Engineer: This site mixes greasy side chains with acids and bases, so a binder has to cover the former without stranding the latter. The target is a TnsA endonuclease N-terminal domain-containing protein from Pseudoalteromonas, and the binder is a 66-residue minibinder.

The target sequence: MTHYKANKHRGRHIIRMYSPKNQCAVKLESALEAAFARGLELDPNVKSYASQPETMSCDGQSYTPDFLVVYHSGRGKYIEVHQSSRVDGEYAQKLKKFSAYSVKTTGRPIELVTERYINLGCTRAYEQMLFIAADVIPDDLLLCDLPHSLTLGELVSWLAERDDAPLSLAYRLIIDAWYDTDLRNCLSSETILTANQKARGGDSCSA

The starting binder: MDEEIKKLADDLIEKLVSGELSKEDVRKRNFEIAKVGKDKMSIEELSELFSYVLDEAEKRGIKLIQ

A model of the two together, with the target as the first chain:
């Protein structure tokens, strides 16, 4: 296992890691990327992956995803690794644009992965969330109306007045980072949720 | 875990193993269990149920998350 310190003046550090799946060294640009890559090495469904696989150009803008992941099924997806605290509306819109472009040109979506997902790894709580989470947030749910700080039980009760599957919807909201919580612990009705500021978009909701 | 809910989970697992239900069919049924359970089960009990389903599927070589 190899690690070295990044140049502080650039706000990055570079980690070089031998990848058994790829049979080569990979260059990773953060501890968060290295943690994600270690998860890929352990995941039996992952065949191979590449860091910094290619640069996409769309409407005069350029974007390089952090990873391309290829599964034994032959399907693949691009991964963007980002700290949840640095995800804002402008960033999310850029990522959405490039994901749509990527699906059209390569058949592969771009998936955002944050420290919440990476730190959870293979925890049973997170697997359970993925298993029963709603596929989409309903169009008629006004995200600007979401309660700010509350328990999971309270959120489910609030959603029950607005959706037929309130727990599944609550889990989708957590997975999509509309709420912050500590997913390392088992989820319960008392689990504290805090609304993510990106979900509010400042003054996006008006009467 | 409620014996009725465990019986439902065991039934889902048997149908998945027999091939009567696909992985997607099981996911749809778990979604419906989550809808009904909101009125009869705590979030903690539902969490236990879904962990049980995932654990039992894995014991039989079936990975439901993927």
């Amino acid at each position: 296992m190899t690690h070295y310190k990044a140049n502080k003046h650039r706000g990055r550090h570079i980690i070089r890691m031998y990848s058994p799946k790829n049979q080569c060294a990979v260059k990773l640009e953060s501890a968060l990327e290295a943690a994600f890559a270690r998860g890929l090495e352990l995941d039996p469904n992952v065949k191979s992956y590449a860091s910094q696989p290619e640069t996409m150009s769309c409407d005069g803008q350029s974007y390089t995803p952090d990873f391309l992941v290829v599964y034994h099924s032959g399907r693949g997806k691009y991964i963007e690794v980002h700290q949840s605290s640095r995800v804002d509306g402008e960033y999310a819109q850029k990522l959405k644009k490039f994901s749509a472009y990527s699906v059209k040109t390569t058949g592969r979506p771009i998936e955002l992965v944050t420290e919440r997902y990476i730190n959870l790894g293979c925890t049973r709580a997170y697997e359970q969330m993925l298993f029963i989470a709603a596929d989409v947030i309903p169009d008629d749910l006004l995200l600007c109306d979401l309660p700010h700080s509350l328990t999971l039980g309270e959120l489910v009760s609030w959603l029950a007045e607005r959706d037929d599957a309130p727990l599944s919807l609550a889990y989708r909201l957590i997975i999509d980072a509309w709420y912050d919580t500590d997913l390392r612990n088992c989820l319960s009705s008392e689990t504290i949720l805090t609304a993510n500021q990106k979900a509010r978009g400042g003054d996006s909701c008006s009467a | 875990m409620d014996e009725e809910i465990k019986k439902l989970a065991d039934d889902l697992i048997e149908k998945l193993v027999s091939g009567e239900l696909s992985k997607e069919d099981v996911r749809k049924r778990n979604f419906e269990i989550a809808k009904v359970g909101k009125d009869k089960m705590s979030i903690e009990e539902l969490s236990e149920l879904f962990s049980y389903v995932l654990d039992e599927a894995e014991k039989r070589g079936i990975k439901l998350i993927q």

How do they meet?

Analyst: Every structure and binding effect here is a computed prediction, with nothing measured. The binder's second and third helices and its tail gather around the target's Phe131, and its third helix reaches the target's Leu152 and Leu167. The target's Arg124 and Asp135 offer salt bridges.

Engineer: The first design combines Phe31Val and Asp55Glu. Phe31, in the second helix, rests on the target's Ala134, Ala165 and Ser168, while Asp55, in the third, pairs with its Arg124. How would you describe the impact on binding?

Analyst: Negligible, by prediction. Val31 only grazes its surroundings, Glu55 only brushes Arg124, and the binder's Leu54 loses touch with that arginine. This suggests that neither the ring nor the salt bridge is essential. The start remains the running best.

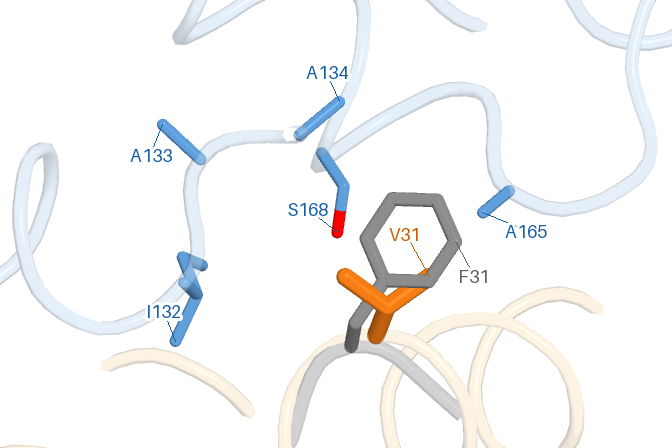
Phe31Val by the target's Ile132, Ala133, Ala134, Ala165 and Ser168, old binder overlaid on the new pose, with the old side chain gray, the new one orange and target residues blue. The close-ups each come from a single predicted structure, whose polar contacts are dashed; the text goes by what most predictions agree on, which may be fewer bonds.

Engineer: Lys35, in the second helix, lies against the target's Asp164 and Ala165. How do you rate Lys35Arg for binding?

Analyst: Neutral, most likely. Arg35 keeps the Asp164 contact, though both it and the binder's Phe31 lose Ala165. Either long, positive side chain probably suits this acidic neighbor. The swap is not kept.

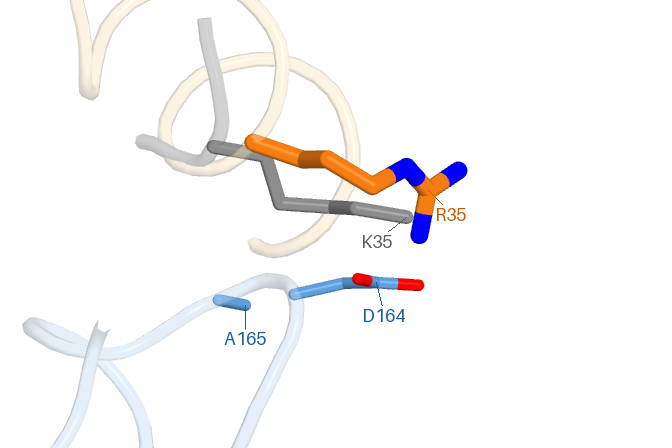
Lys35Arg beside the target's Asp164 and Ala165.

Engineer: Phe50, in the third helix, sits on the target's Gln128 and Ile132. Does Phe50Tyr enhance affinity over the running best?

Analyst: No, predicted affinity is comparable. Tyr50 holds on to Ile132 and trades Gln128 for the target's Phe131. The ring seems to do the same job with a hydroxyl attached, and Phe50 stays.

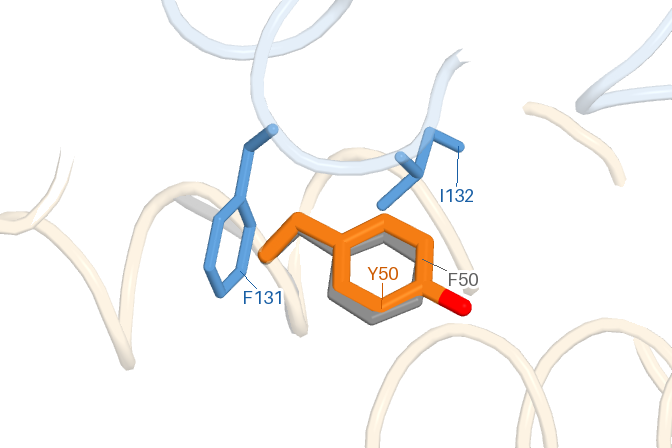
Phe50Tyr with the target's Phe131 and Ile132, old binder overlaid on the new pose.

Engineer: Take Leu54Gln with Asp55Asn. Leu54, also in the third helix, touches the target's Arg124, Glu127, Gln128 and Phe131, and Asp55 has its bridge to Arg124. Characterise the effect.

Analyst: Unfavorable: predicted binding suffers, and no reliable pose emerges. Putting a polar amide against Phe131 is a plausible cause, but the neighboring charge disappears too, so the swaps can't be separated. Both are dropped.

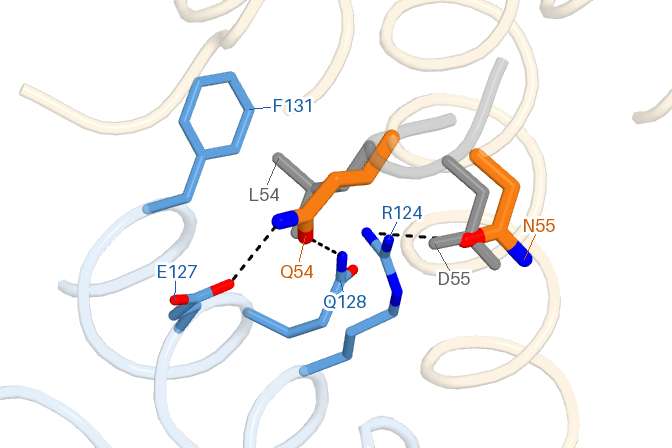
Leu54Gln and Asp55Asn with the target's Arg124, Glu127, Gln128 and Phe131.

Engineer: Val53, on that same helix, contacts the target's Phe131. Would the binder bind better or worse after Val53Trp?

Analyst: Neither, it is expected to be similar. Trp53 still meets Phe131, and the binder's Arg27 joins it, but Leu54 loses that ring and Leu46 loses the target's Leu167. The bulk seems only to redistribute the packing, so the start still leads.

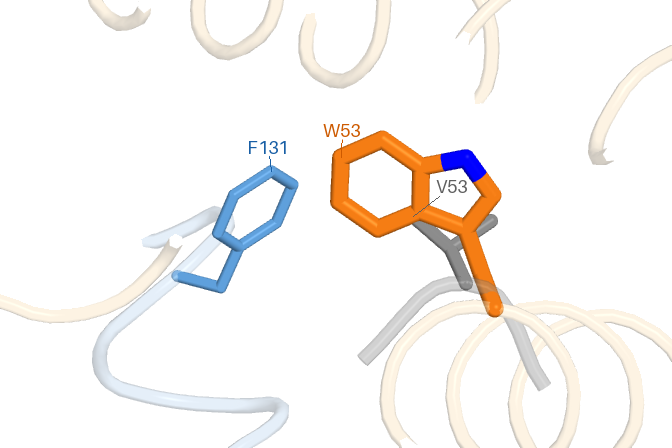
Val53Trp against the target's Phe131, old binder overlaid on the new pose.

Engineer: Now Asn30His, Lys38His and Ile65Val together. In the second helix, Asn30 touches the target's Phe131 and Lys38 its Pro166. Ile65, in the tail, covers its Glu127, Leu130 and Phe131. Would I regret ordering this?

Analyst: No, predicted binding improves greatly, and this becomes the running best. Each new residue keeps its predecessor's partners. Elsewhere, the binder's Arg27 gains Phe131 and its Lys63 forms a salt bridge with Glu127, while Leu46 loosens from the target's Leu167 and Val53 from Phe131. The tail may settle better, but the contacts don't explain so large a gain or single out a swap.

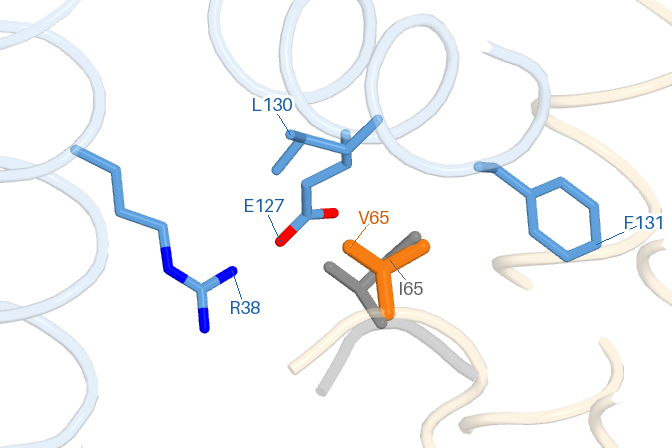
Ile65Val with the target's Arg38, Glu127, Leu130 and Phe131, old binder overlaid on the new pose.

Engineer: What is the impact of Met41Phe plus Asp55Tyr? Met41, in the loop between the second and third helices, has no lasting target contact, and Asp55 still pairs with the target's Arg124.

Analyst: Positive, according to the prediction, and both are carried forward. Neither new ring holds a steady contact here. The binder's Phe50 gains the target's Phe131, while Leu54 loses Arg124. The salt bridge at 55 appears dispensable, though the source of the gain is unclear.

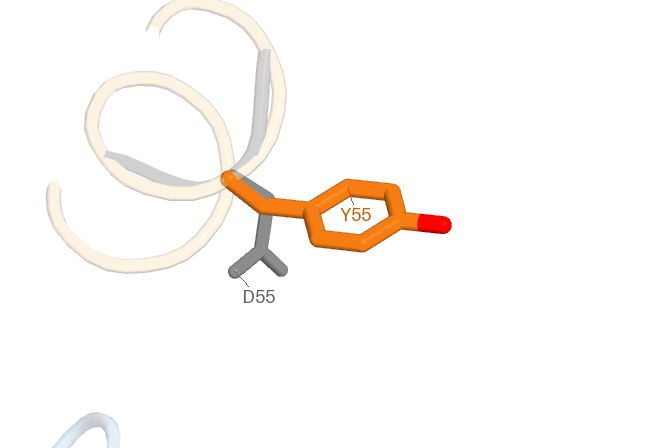
Asp55Tyr, old binder overlaid on the new pose, with no target residue near enough to draw.

Engineer: Rate Val26Leu, Ile43Val and Phe50Tyr as a set. Val26, in the second helix, grazes the target's Phe131. Ile43, early in the third, nestles against its Leu152, Ser188 and Ser189, and Phe50 touches its Gln128, Phe131 and Ile132.

Analyst: Very harmful, most likely, with no dependable pose. Tyr50 is tolerated alone in the starting binder, so suspicion leans toward an underfilled spot at 43 or crowding at 26. Neither is isolated, and the set is discarded.

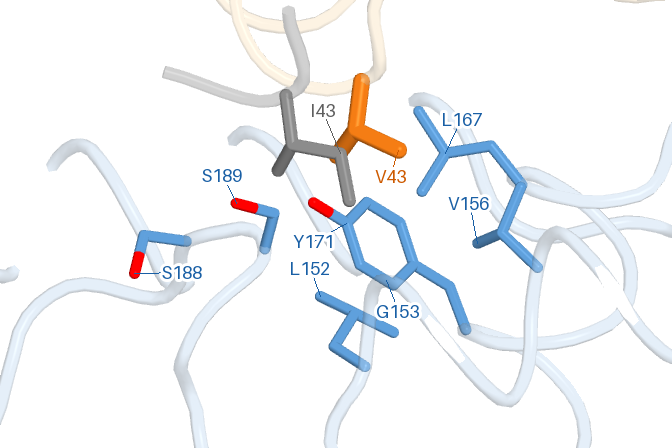
Ile43Val among the target's Leu152, Gly153, Val156, Leu167, Tyr171, Ser188 and Ser189.

Engineer: In the running best, Lys35 lies on the target's Asp164 and Ala165 and forms a salt bridge with the aspartate. Does Lys35Phe enhance affinity?

Analyst: No, predicted affinity is greatly diminished. Phe35 touches the same residues but cannot pair with the acid. The binder's Arg27 gains a hydrogen bond to the backbone of the target's Ala133, but Phe50 loses Phe131 and Ser51 loses its hydrogen bond to Gln128. Since arginine is tolerated, positive charge probably matters here. Lys35 stays.

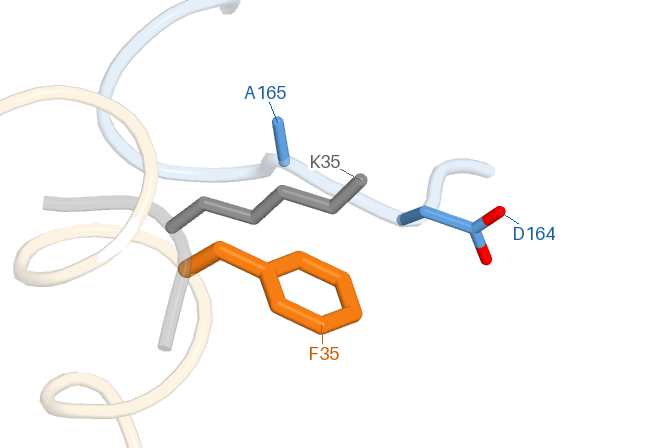
Lys35Phe beside the target's Asp164 and Ala165.

Engineer: Characterise Leu46Ala with Leu54Phe, both in the third helix. Leu46 just brushes the target's Leu167, and Leu54 fits against its Glu127, Gln128 and Phe131.

Analyst: Strongly unfavorable in the prediction, and the binder finds no convincing placement. A rigid ring may not fit at 54, or alanine at 46 may weaken the binder's own packing. Both leucines are retained.

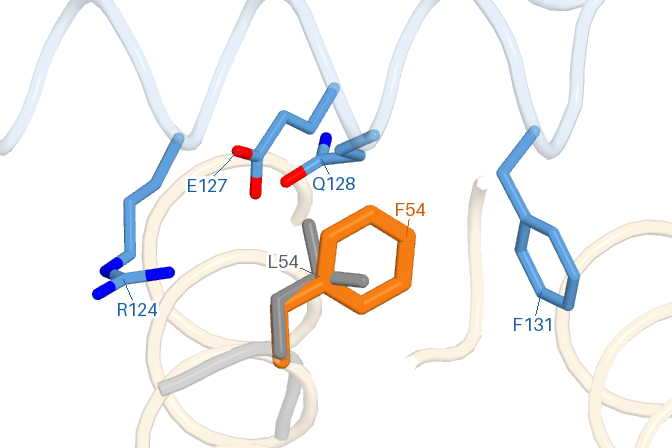
Leu54Phe with the target's Arg124, Glu127, Gln128 and Phe131.

Engineer: On the same helix, Glu44 touches the target's Ser188 and hydrogen-bonds to its Ser189, side chain and backbone. Ser47 hydrogen-bonds to the target's Gln128, and Phe50 covers Gln128, Phe131 and Ile132. Better or worse after Glu44Arg, Ser47Gln and Phe50Asp?

Analyst: Far worse, by prediction, with no trustworthy pose to inspect. Burying aspartate against hydrophobic residues should be costly, and the other swaps may disrupt hydrogen bonds. Any could contribute, and none is kept.

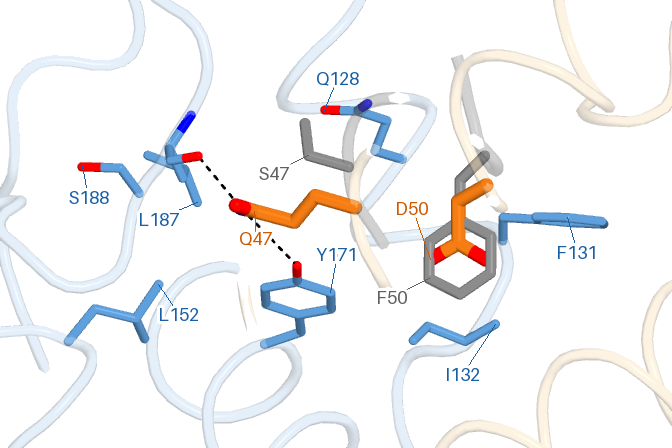
Ser47Gln and Phe50Asp with the target's Gln128, Phe131, Ile132, Leu152, Tyr171, Leu187 and Ser188.

Engineer: His30 rests on the target's Phe131. Is His30Ser something I'd regret ordering?

Analyst: No, it is predicted to improve binding, and it becomes the running best. Ser30 still touches Phe131, so the contacts offer no clear explanation. A small side chain may leave that ring more room among its other partners.

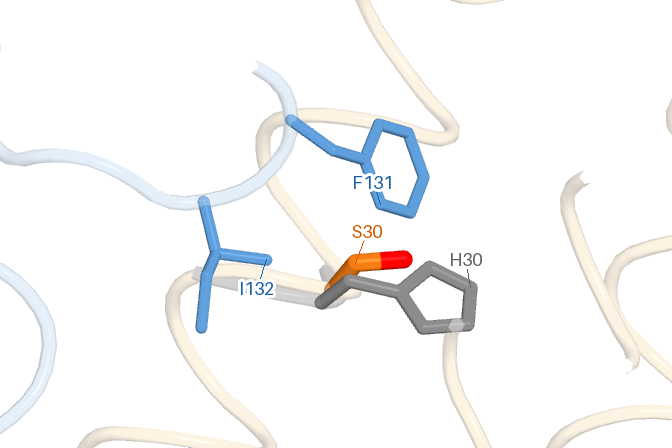
His30Ser near the target's Phe131 and Ile132, old binder overlaid on the new pose.

Engineer: Ala34, a turn further along, lightly touches the target's Ile132, Leu167 and Ser168. Describe the impact of Ala34Phe.

Analyst: Strongly negative, most likely. Phe34 reaches the target's Ile132, Leu167 and Tyr171, but the binder's Phe50 and Val53 both come off Phe131. The ring probably acts as a wedge, gaining local contacts at the expense of central ones. Alanine stays.

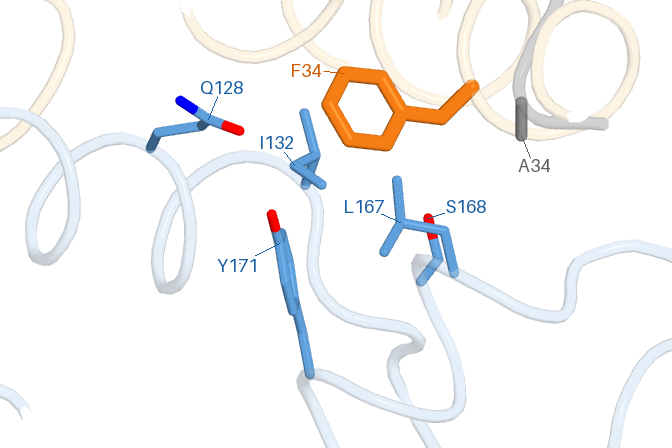
Ala34Phe among the target's Gln128, Ile132, Leu167, Ser168 and Tyr171.

Engineer: How do you rate Lys6Tyr with Ser42Tyr? Lys6, in the first helix, is near the target's similarly charged Arg116. Ser42, in the loop before the third, makes no steady target contact.

Analyst: Very harmful to predicted binding. The pose shifts, and neither tyrosine finds a lasting partner, so direct contacts don't explain the loss. Serine often caps the start of a helix, and losing such a cap could outweigh any relief of repulsion. Both swaps are dropped.

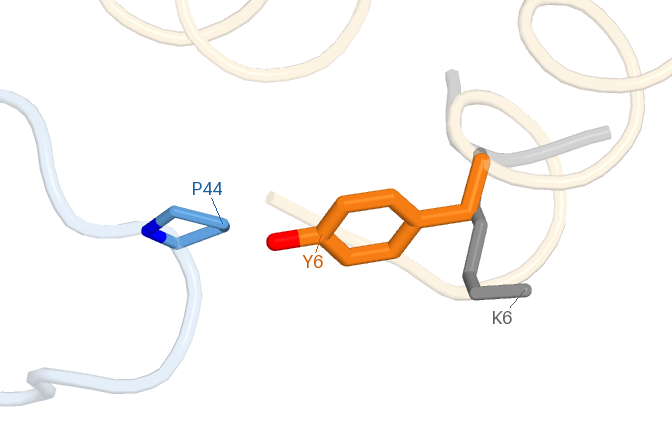
Lys6Tyr with the target's Pro44, old binder overlaid on the new pose.

Engineer: Consider Lys35Glu with Glu44Arg. Lys35 lies by the target's Ala165 and pairs with its Asp164. Glu44 touches the target's Ser188, hydrogen-bonds to Ser189 and now pairs with Lys77, near the acidic Glu111. Is affinity enhanced?

Analyst: No, it is computed to be diminished. In a shifted pose, Glu35 leaves Asp164 for the target's Ala165, Leu167 and Ser168, hydrogen-bonding to the latter two. Arg44 keeps only Ser188, and the binder's Glu58 pairs with the target's Arg38. The new bonds apparently don't repay the lost pairings, though neither reversal can be blamed alone. The running best stands.

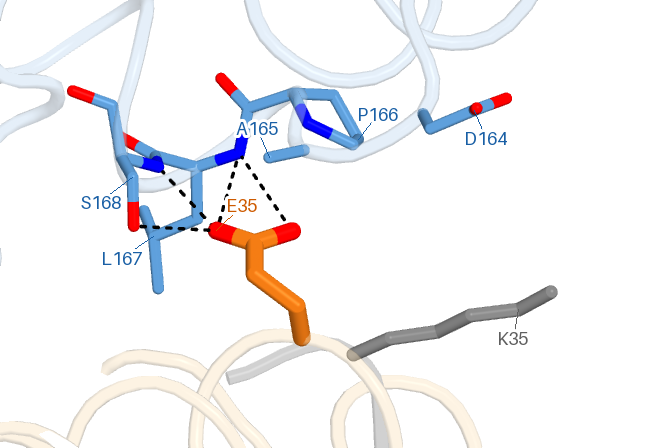
Lys35Glu with the target's Asp164, Ala165, Pro166, Leu167 and Ser168.

Engineer: Leu54 lies against the target's Glu127, Gln128 and Phe131. Characterise the effect of Leu54Lys.

Analyst: Very unfavorable: predicted binding falls sharply. Lys54 forms a salt bridge with Glu127 but abandons Gln128 and Phe131. The binder's Val53 also loses Phe131, and Arg27 loses its bridge to the target's Asp135. An ion pair seems a poor substitute for leucine's fit, so leucine stays.

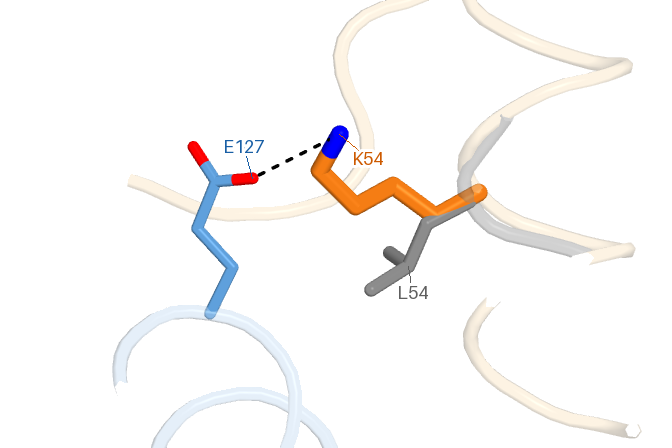
Leu54Lys beside the target's Glu127.

Engineer: Which design is best overall?

Analyst: The one carrying Asn30Ser, Lys38His, Met41Phe, Asp55Tyr and Ile65Val. It has a confidently modelled interface and is predicted to bind far better than the start.

Its sequence: MDEEIKKLADDLIEKLVSGELSKEDVRKRSFEIAKVGHDKFSIEELSELFSYVLYEAEKRGIKLVQ

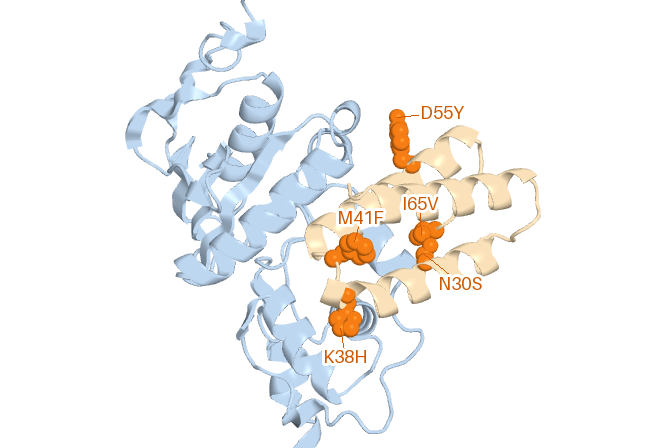
The whole final complex, with the target pale blue, the binder pale orange and side chains that differ from the start as orange spheres.

Engineer: So what does this target want from a binder?

Analyst: The predictions favor a close fit around the target's Phe131, made by the binder's Arg27, Ser30, Phe50, Val53, Leu54, Leu64 and Val65. That means an aromatic ring at 50, leucine at 54, and small side chains at 30 and 34. The binder's Ile43 covers the target's Leu152 and Leu167, and in this final model Tyr55 reaches its Leu120.

Around that core they favor a positive side chain at 35 for the target's Asp164. The best design also pairs the binder's Arg27 with Asp135, Glu44 with Lys77, Glu58 with Arg124 and Lys63 with Glu127, while its Ser47 and Ser51 hydrogen-bond to the target's Gln128. The predictions argue against a bulky ring at 34 or 35 and lysine at 54 and, less directly, against an acid at 50 or charge reversals at 35 and 44.